# Mutating a nanobody against a RelE/StbE family toxin

The target was a bacterial mRNA interferase of the RelE/StbE family, the toxin of a type II toxin-antitoxin system.

Target sequence: MWNRKKNISEIINQINNQSKPYQLGKTNYFLRNSNKLLHKNIRQSVLVSTLYLLVNNPNEPSLYTHKLSFRDHISSKINKKYRLIWYYSKKTPKTIILIDIGNHDNVY

Starting nanobody (VHH, 124 residues): DVQLVESGGGLVHPGGSLRLSCAASGRTSSIEAMGWFRQAPGKDREFVAAIARIDDRTYYADSVQGRFTISRDNDKNSVYLQMNSLKPEDTAVYYCAASTPLYGLPKSERYDYWGRGTQVTVSS

Structure prediction before any mutation:
């Protein structure tokens, strides 16, 4: 399942095909930025693990999840340098909208 | 490569209503949010409202919360600002704006595309 290189859309689709408490949506901006980083600055296994933790429990301690100053936008850790930026969809229940991947300095 | 055209401004008495429209054209698939800023004479441009493309989530400045409603039409790449209970301090040029990223929406520097603006005047 996760042994070959995948793009971001394939990863998200495979996570969404599993029975998890949350589902993932994504913006076009997220898709473009994350594909630039995947397999270069962010290993697939790390991103997959992060997304699995997120859809199971956004407040999982290893994610270091915290709210950003702009409304309900939320940051969760991918690795030492990069964080996942997202929010809870108000339109679709149990849905996390992925909006960006940023380095630690850019989200603060 | 994205063009924004505002319409619907005008003169209205205090307590009145106006509806602004903004049509987006060109390469609009890169836009994650559209919104409105306003600028009164001698003041800085200020954030009014924004709406997210992916799920229609809305964002409002405190000064307009409860009086203004932002909405959009998916089929027409259009955004609307319904302004109710208008006050003289709402008098300004209203600019439509479009943002590539979805975060930082109150900050004007996050918006890559801007309309020419439409005048709203609230006066007796």
């Amino acid at each position: 399942m996760w042994n070959r290189k995948k793009n971001i859309s394939e990863i998200i689709n495979q996570i969404n095909n599993q029975s998890k408490p949350y589902q993932l949506g994504k913006t076009n901006y997220f898709l473009r930025n994350s594909n630039k980083l995947l397999h270069k600055n962010i290993r697939q296994s790390v991103l997959v693990s992060t997304l699995y933790l997120l859809v199971n429990n956004p407040n999982e301690p290893s994610l270091y999840t915290h709210k950003l100053s702009f409304r309900d936008h939320i940051s969760s850790k991918i690795n030492k340098k990069y964080r996942l930026i997202w929010y809870y969809s108000k339109k679709t229940p149990k849905t996390i909208i992925l909006i960006d991947i940023g380095n630690h300095d850019n989200v603060y | 490569d994205v063009q924004l055209v505002e319409s619907g401004g005008g003169l209205v008495h205090p307590g009145g209503s106006l509806r602004l429209s903004c049509a987006a054209s060109g390469r609009t698939s890169s836009i994650e949010a559209m919104g409105w800023f306003r600028q009164a004479p001698g003041k800085d441009r200020e954030f009014v409202a924004a709406i997210a493309r992916i799920d229609d989530r809305t964002y409002y400045a405190d000064s307009v919360q409860g009086r203004f409603t932002i909405s959009r039409d998916n089929d027409k790449n259009s955004v609307y600002l319904q302004m109710n209970s208008l006050k003289p301090e709402d008098t300004a040029v209203y600019y439509c704006a479009a943002s590539t990223p979805l975060y930082g929406l109150p900050k004007s520097e996050r918006y890559d595309y801007w309309g020419r603006g439409t005048q709203v005047t609230v006066s007796s």

The site on the target comprised strand residues (including Ile85, Tyr87, Ile97, Ile99 and Asp100), a helix bearing Asn28, Tyr29 and Arg32, and the loop segments Phe70 to His73 and Ser89 to Thr92. Numbering runs sequentially along each chain and follows no antibody scheme. All structures and outcomes came from computation, and no affinity was measured. A script made each variant from the baseline, meaning the best design up to that point.

## CDR2 and its partner loops

R57Y/T100G was predicted to diminish binding relative to the starting design. It replaced a positive CDR2 side chain with an aromatic one and removed a small side chain from CDR3. Neither design could be placed reliably on the target, so contacts offered no explanation.

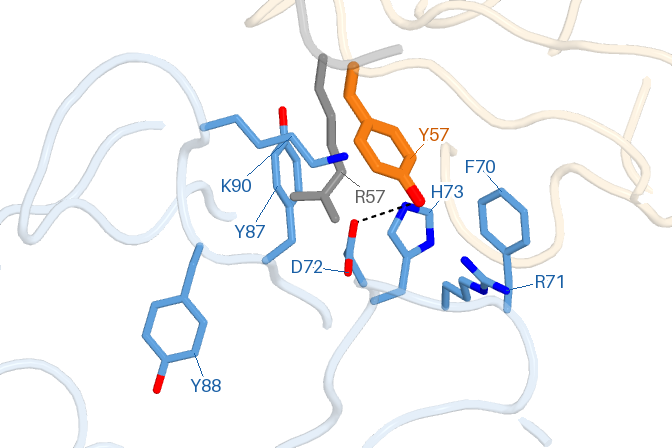
R57Y is shown with the old side chain in gray, the new one in orange and target residues, including Arg71, Asp72 and Tyr87, in blue. Only one of the repeated predictions is pictured each time, with dashes for its possible hydrogen bonds; the text follows the consensus of the predictions, so the two can differ.

D55Y/T100V ranked lower than the starting design. CDR2 gave up a negative charge and CDR3 a hydroxyl group, but the binding geometry remained uncertain and the decline could not be traced to either change.

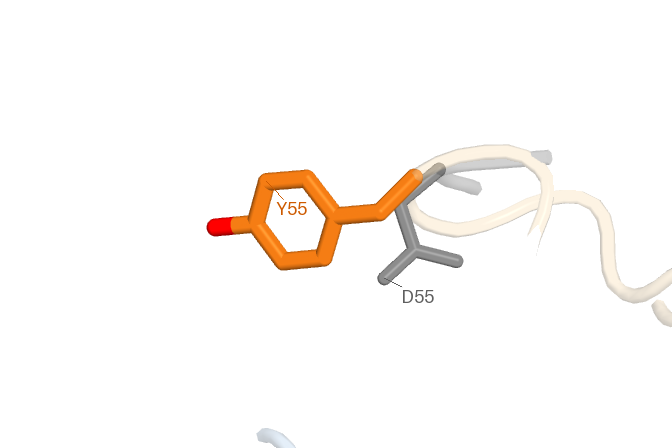
D55Y is shown with the old binder superimposed on the new pose and no target residue near enough to draw.

With S30T/R57K/P101L, predicted affinity fell. This variant altered all three CDRs without yielding a trustworthy model of the complex, and the starting design remained the baseline.

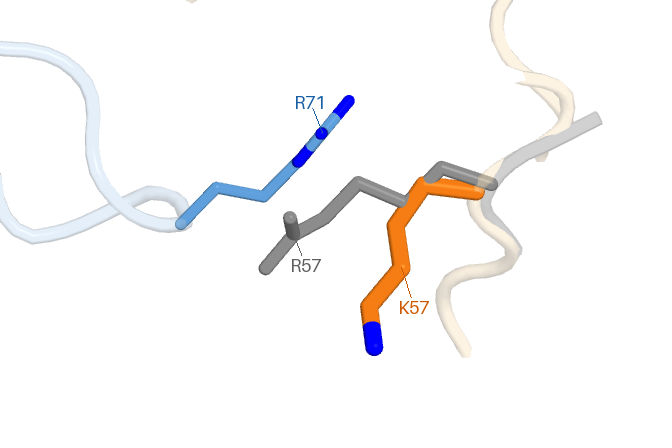
R57K appears beside target Arg71, with the old binder superimposed on the new pose.

D55E/Y103I was predicted to boost binding and became the baseline. The nanobody now adopted a well-defined position. In CDR2, Glu55 hydrogen-bonded to target Tyr87 and Ser89 and lay against Lys91 and Ile97. In CDR3, Ile103 rested on target Ile85, Ile99 and Asp100. The extra reach of glutamate and the fit of isoleucine to an aliphatic strand surface were both plausible contributors, but their effects were not separated.

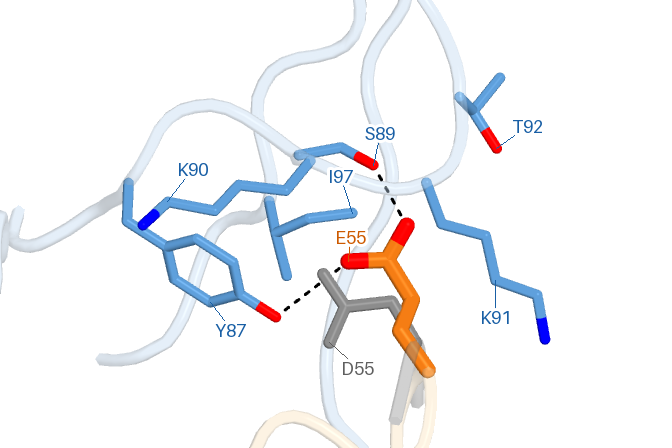
D55E is shown among target Tyr87, Ser89, Lys91 and Ile97.

## The target helix and neighboring strands

E32K/R57M made the modelled interaction much weaker. In the baseline, CDR1 Glu32 had accepted hydrogen bonds from the backbone of target Asn28 and Tyr29. Binder Arg57 had bonded to the backbone of target Arg71, formed a salt bridge with Asp72 and leaned on Tyr87. Lysine cannot accept such bonds and methionine lacks arginine's charge and donors, so either mutation could explain why the variant had no dependable placement.

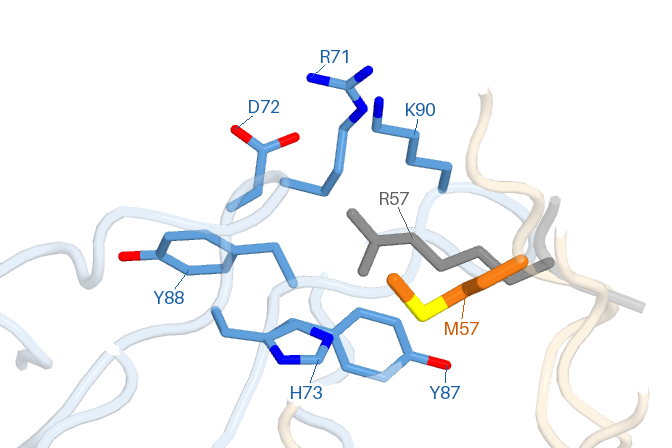
R57M is shown near target Arg71, Asp72 and Tyr87, with the variant overlaid on the earlier pose.

E32L/I103Y ranked far lower, and its position on the target was unresolved. Leucine at binder position 32 had no polar group to offer the helix backbone, while tyrosine put a larger ring where Ile103 had met the strands. This pair alone did not reveal which mattered more.

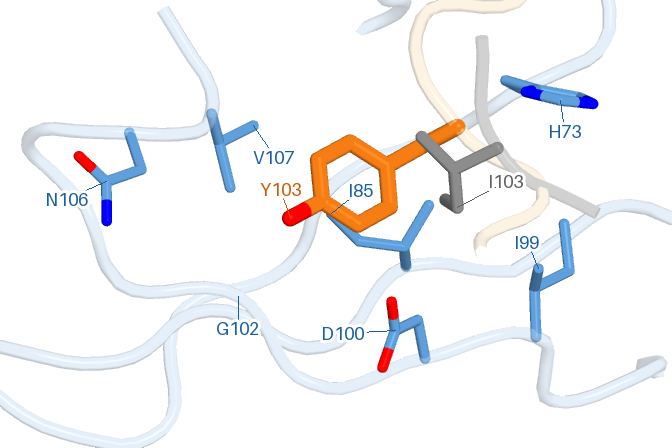
I103Y is shown with target Ile85, Ile99 and Asp100.

I103Y/K107R left predicted affinity about the same and was not adopted. Binder Tyr103 lost the contact with target Ile99 but reached Tyr108 and hydrogen-bonded to Asp100. Binder Lys107 had bonded to the backbone of target Val107 and lain against Tyr108, whereas arginine only grazed that tail. Binder Glu55 also lost touch with target Ile97. Since tyrosine was tolerated here, E32L was the likelier cause of the preceding drop.

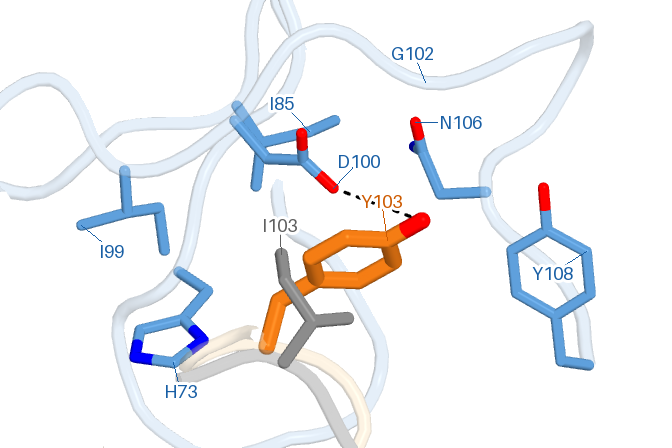
I103Y is shown with target Ile85, Asp100 and Tyr108.

E32Y/L102H/I103N was predicted to be very harmful, and no reliable complex emerged. The binder lost its carboxylate at the helix, while Leu102 and Ile103, both previously against target Ile99, became polar. Burying polar groups on a hydrophobic surface is generally costly, which may have compounded the change at position 32.

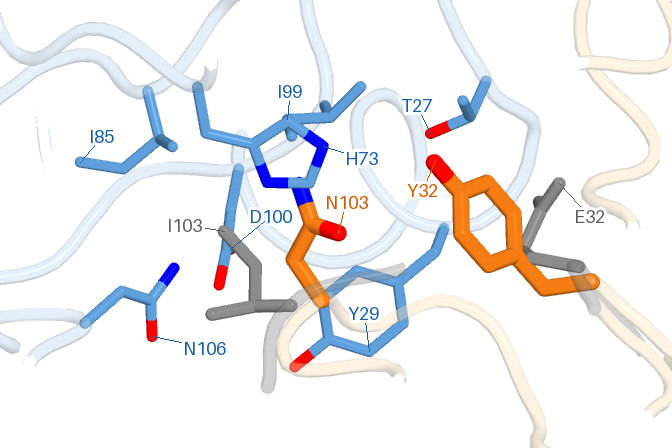
I103N and E32Y are shown with target Thr27, Tyr29, Ile85 and Ile99, the variant overlaid on the earlier pose.

## The CDR3 backbone and CDR1

With P101S/P106G, predicted affinity rose sharply, and both CDR3 mutations were carried forward. Binder Ser101 kept the proline's contact with target Tyr29, while Gly106 only skimmed target Phe70, where proline had packed. Elsewhere, binder Glu55 gained a hydrogen bond to target Thr92, binder Arg57 met target Lys90, and binder Leu102 met target Thr27. In exchange, Glu55 lost its hold on target Tyr87 and Ile97, and binder Thr100 its packing against target Tyr29. These trades did not obviously explain so large a gain. Removing the prolines may have let the loop settle more comfortably.

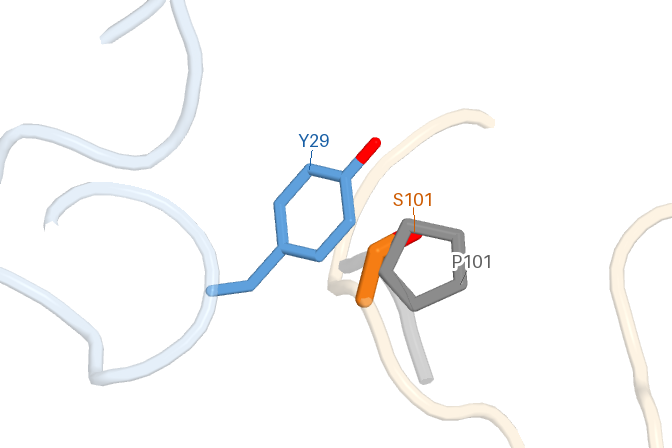
P101S is shown next to target Tyr29.

E32D/G104E strengthened the modelled interaction and became the baseline. The shorter Asp32 of the binder still bonded to the backbone of target Tyr29 and gained a hydrogen bond to Thr27, giving up the Asn28 bond and the packing against Tyr29. Binder Glu104 brushed target Phe70, Val107 and Tyr108, where glycine had made no consistent contact. A backbone hydrogen bond also appeared between binder Thr100 and target Arg32. A short acid thus seemed compatible with the helix, though either mutation could have supplied the gain.

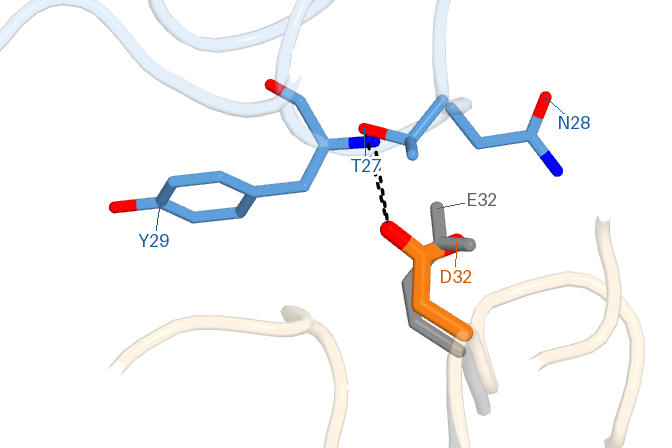
E32D is shown with target Thr27, Asn28 and Tyr29.

## The target loops and the helix face

R57G/L102W was predicted to diminish binding greatly, leaving no credible docked arrangement. Glycine removed the binder side chain that had linked the backbone of target Arg71 with Tyr87 and Lys90. Tryptophan may also have been too bulky for the space that binder Leu102 filled against target Thr27 and Ile99.

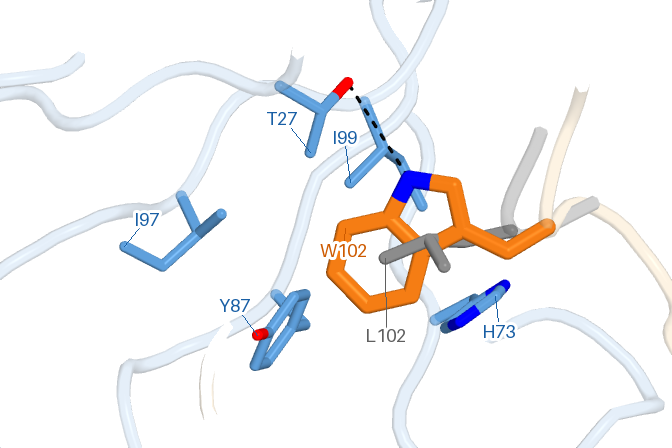
L102W is shown among target Thr27, Tyr87, Ile97 and Ile99.

For R57E/L105F, predicted affinity fell steeply. Binder Arg57 had sat near the like charge of target Lys90, and glutamate turned this into a salt bridge but forfeited the bond to the Arg71 backbone. In CDR3, Phe105 extended leucine's contact with target Phe70 to Arg71 and His73, while binder Tyr59 lost its contacts with target Phe70 and His73. The new ring may have displaced Tyr59, and the salt bridge apparently could not offset the losses.

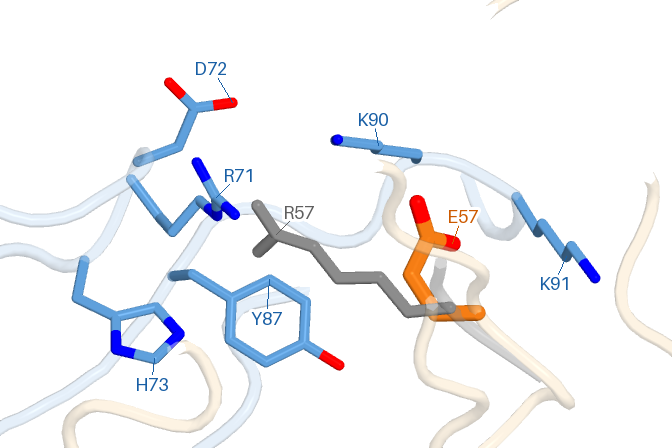
R57E is shown with target Arg71, Asp72, Tyr87 and Lys90.

S29T/S30D was predicted to be harmless but no help, so the baseline stood. Both CDR1 serines had made only glancing contact with the helix. Binder Thr29 now formed a backbone hydrogen bond with target Asn28, and binder Asp30 a salt bridge with target Arg32. Polar contacts at an interface edge compete with water, which may explain the lack of benefit.

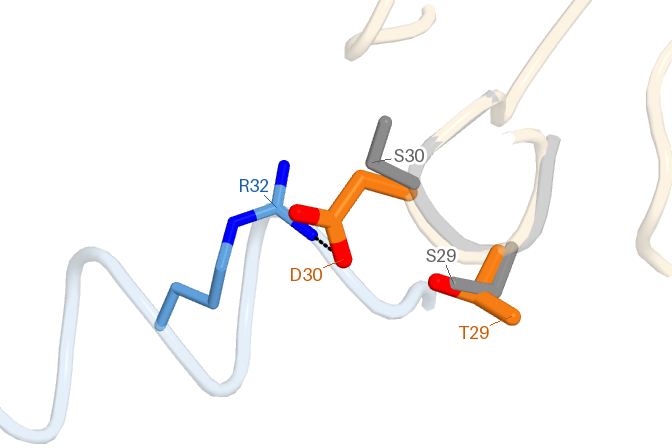
S30D and S29T are shown with target Arg32.

D32E/R57K/E104L ranked lower. Binder Glu32 resumed its earlier bonds to the helix backbone, and binder Leu104 lay against target Tyr108. Binder Lys57 paired with target Asp72 but lacked arginine's bond to the Arg71 backbone. Although CDR2 gained contacts with target Thr27, Tyr87 and Ile97, the salt bridge from framework Asp62 to target Arg71 disappeared, as did hydrogen bonds to target Thr92 and Arg32. Positive charge alone may not substitute for arginine, but the accompanying mutations left this uncertain.

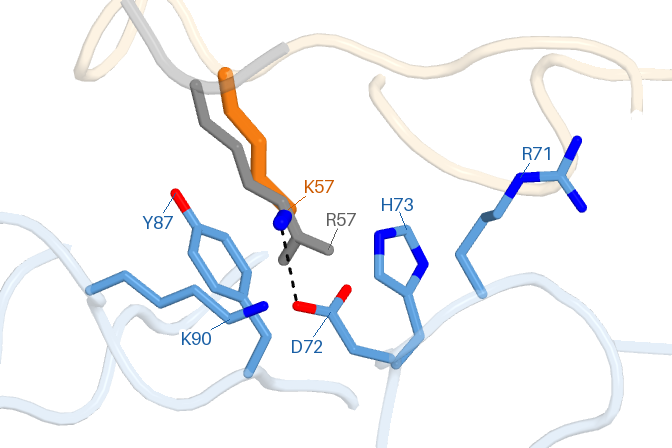
R57K is shown with target Arg71, Asp72 and Tyr87.

## Contacts across the three CDRs

The modelled interaction of D32F/E55W/I103F was far weaker, and the variant could not be positioned with confidence. Large aromatics replaced binder Asp32, which had bonded to target Thr27 and Tyr29, and binder Glu55, which had bonded to target Ser89 and Thr92. Another ring replaced Ile103 of the binder at the strand surface. Lost hydrogen bonds and crowding were both possible causes.

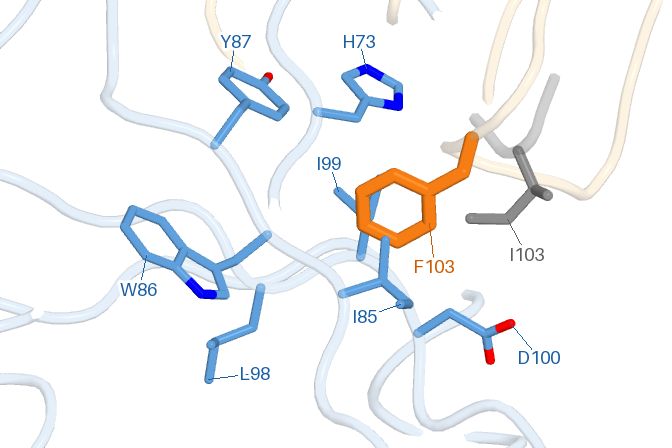
I103F is shown near target Ile85, Ile99 and Asp100, with the variant overlaid on the earlier pose.

S29T/T100L/E109Q was predicted to be helpful and was carried forward. Binder Thr29 again made a backbone hydrogen bond with target Asn28, and binder Leu102 gained contact with target Tyr87. Binder Leu100 lost threonine's backbone bond to target Arg32 and only lightly touched the helix. Neither residue at binder position 109 engaged the target consistently. S29T had brought no gain alongside S30D, so a subtle CDR3 adjustment was plausible, but the contacts did not settle the cause.

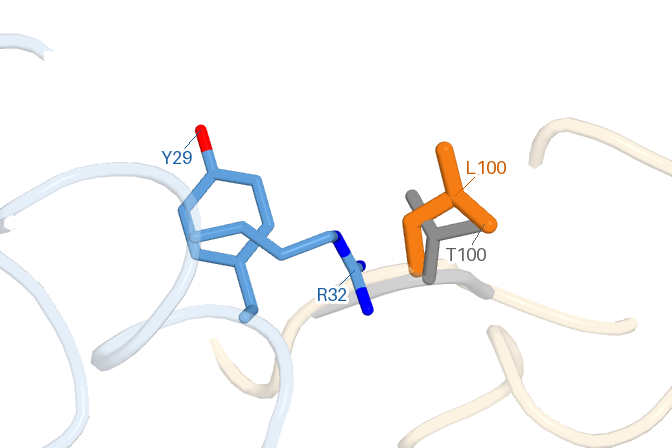
T100L is shown with target Tyr29 and Arg32.

D32P/I54Y/L100F caused a large fall in predicted affinity, with no well-supported binding geometry. Proline removed the binder's carboxylate at the helix and would restrict the CDR1 backbone. The added rings may also have fitted poorly where binder Ile54 had rested on target Ile97 and binder Leu100 had bordered the helix.

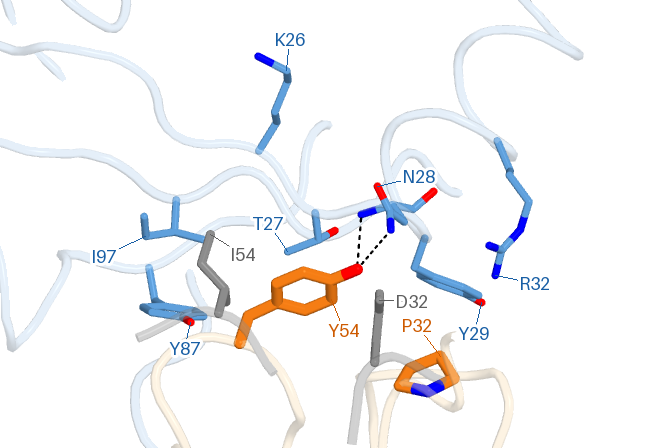
I54Y and D32P are shown with target Thr27, Asn28, Tyr29 and Ile97.

E55Q/R57Q ranked far below the baseline. Binder Gln55 preserved the hydrogen bonds to target Ser89 and Thr92 and the contact with Lys91. Binder Gln57 still lay against target Tyr87 and Lys90 but no longer bonded to the Arg71 backbone. The same bond was missing from the Glu57 and Lys57 complexes, suggesting that it mattered, although neutralizing Glu55 beside a lysine-bearing target loop may also have contributed.

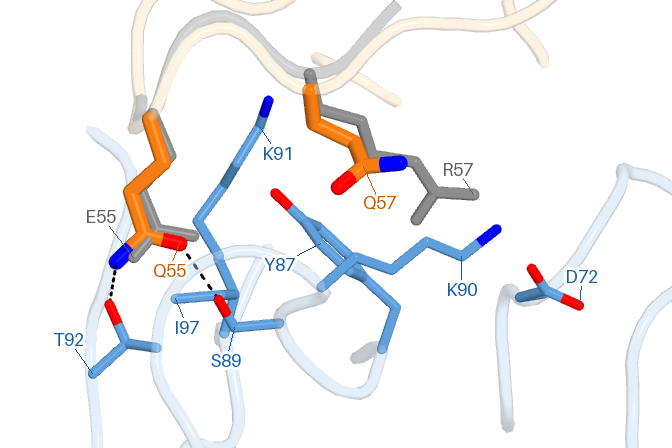
E55Q and R57Q are shown with target Asp72, Tyr87, Ser89, Lys90 and Thr92.

## The complete interface

The best design was the S29T/T100L/E109Q variant, which ranked far higher than the starting nanobody and had a confidently predicted interface. In total, it carried S29T/E32D/D55E/T100L/P101S/Y103I/G104E/P106G/E109Q.

Final sequence: DVQLVESGGGLVHPGGSLRLSCAASGRTTSIDAMGWFRQAPGKDREFVAAIARIEDRTYYADSVQGRFTISRDNDKNSVYLQMNSLKPEDTAVYYCAASLSLIELGKSQRYDYWGRGTQVTVSS

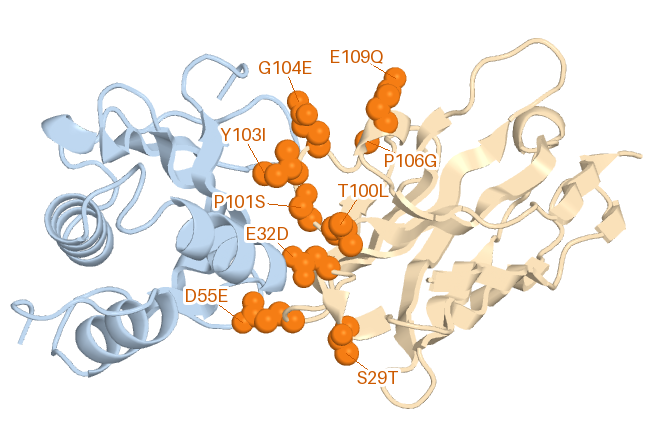
The whole final complex is shown with the target in pale blue, the binder in pale orange and side chains that differ from the start as orange spheres.

The predictions favored a hydrophobic CDR3 surface flanked by specific polar contacts. Binder Leu102 and Ile103 covered the target strands around Ile85, Tyr87 and Ile99, and binder Leu105 met target Phe70. Tyrosine was tolerated at position 103 in one variant. The largest predicted gain came from jointly replacing the CDR3 prolines at 101 and 106 with serine and glycine.

Around that surface, the favored binder had an acid at position 32 for the start of the target helix, glutamate at 55 for target Ser89 and Thr92, and arginine at 57 for the backbone of target Arg71. Binder Tyr59, Tyr60 and Asp62, which were never mutated, also engaged the Arg71 loop.

The predictions disfavored every variant that replaced binder Arg57 or removed the acid at position 32, though each also carried other mutations. With the same caveat, they argued against aromatic residues at binder position 55, histidine or tryptophan at 102, and phenylalanine at 105. An added salt bridge did not ensure higher predicted affinity, and preserving the hydrogen bonds to the backbone of target Tyr29 and Arg71 appeared to count for more.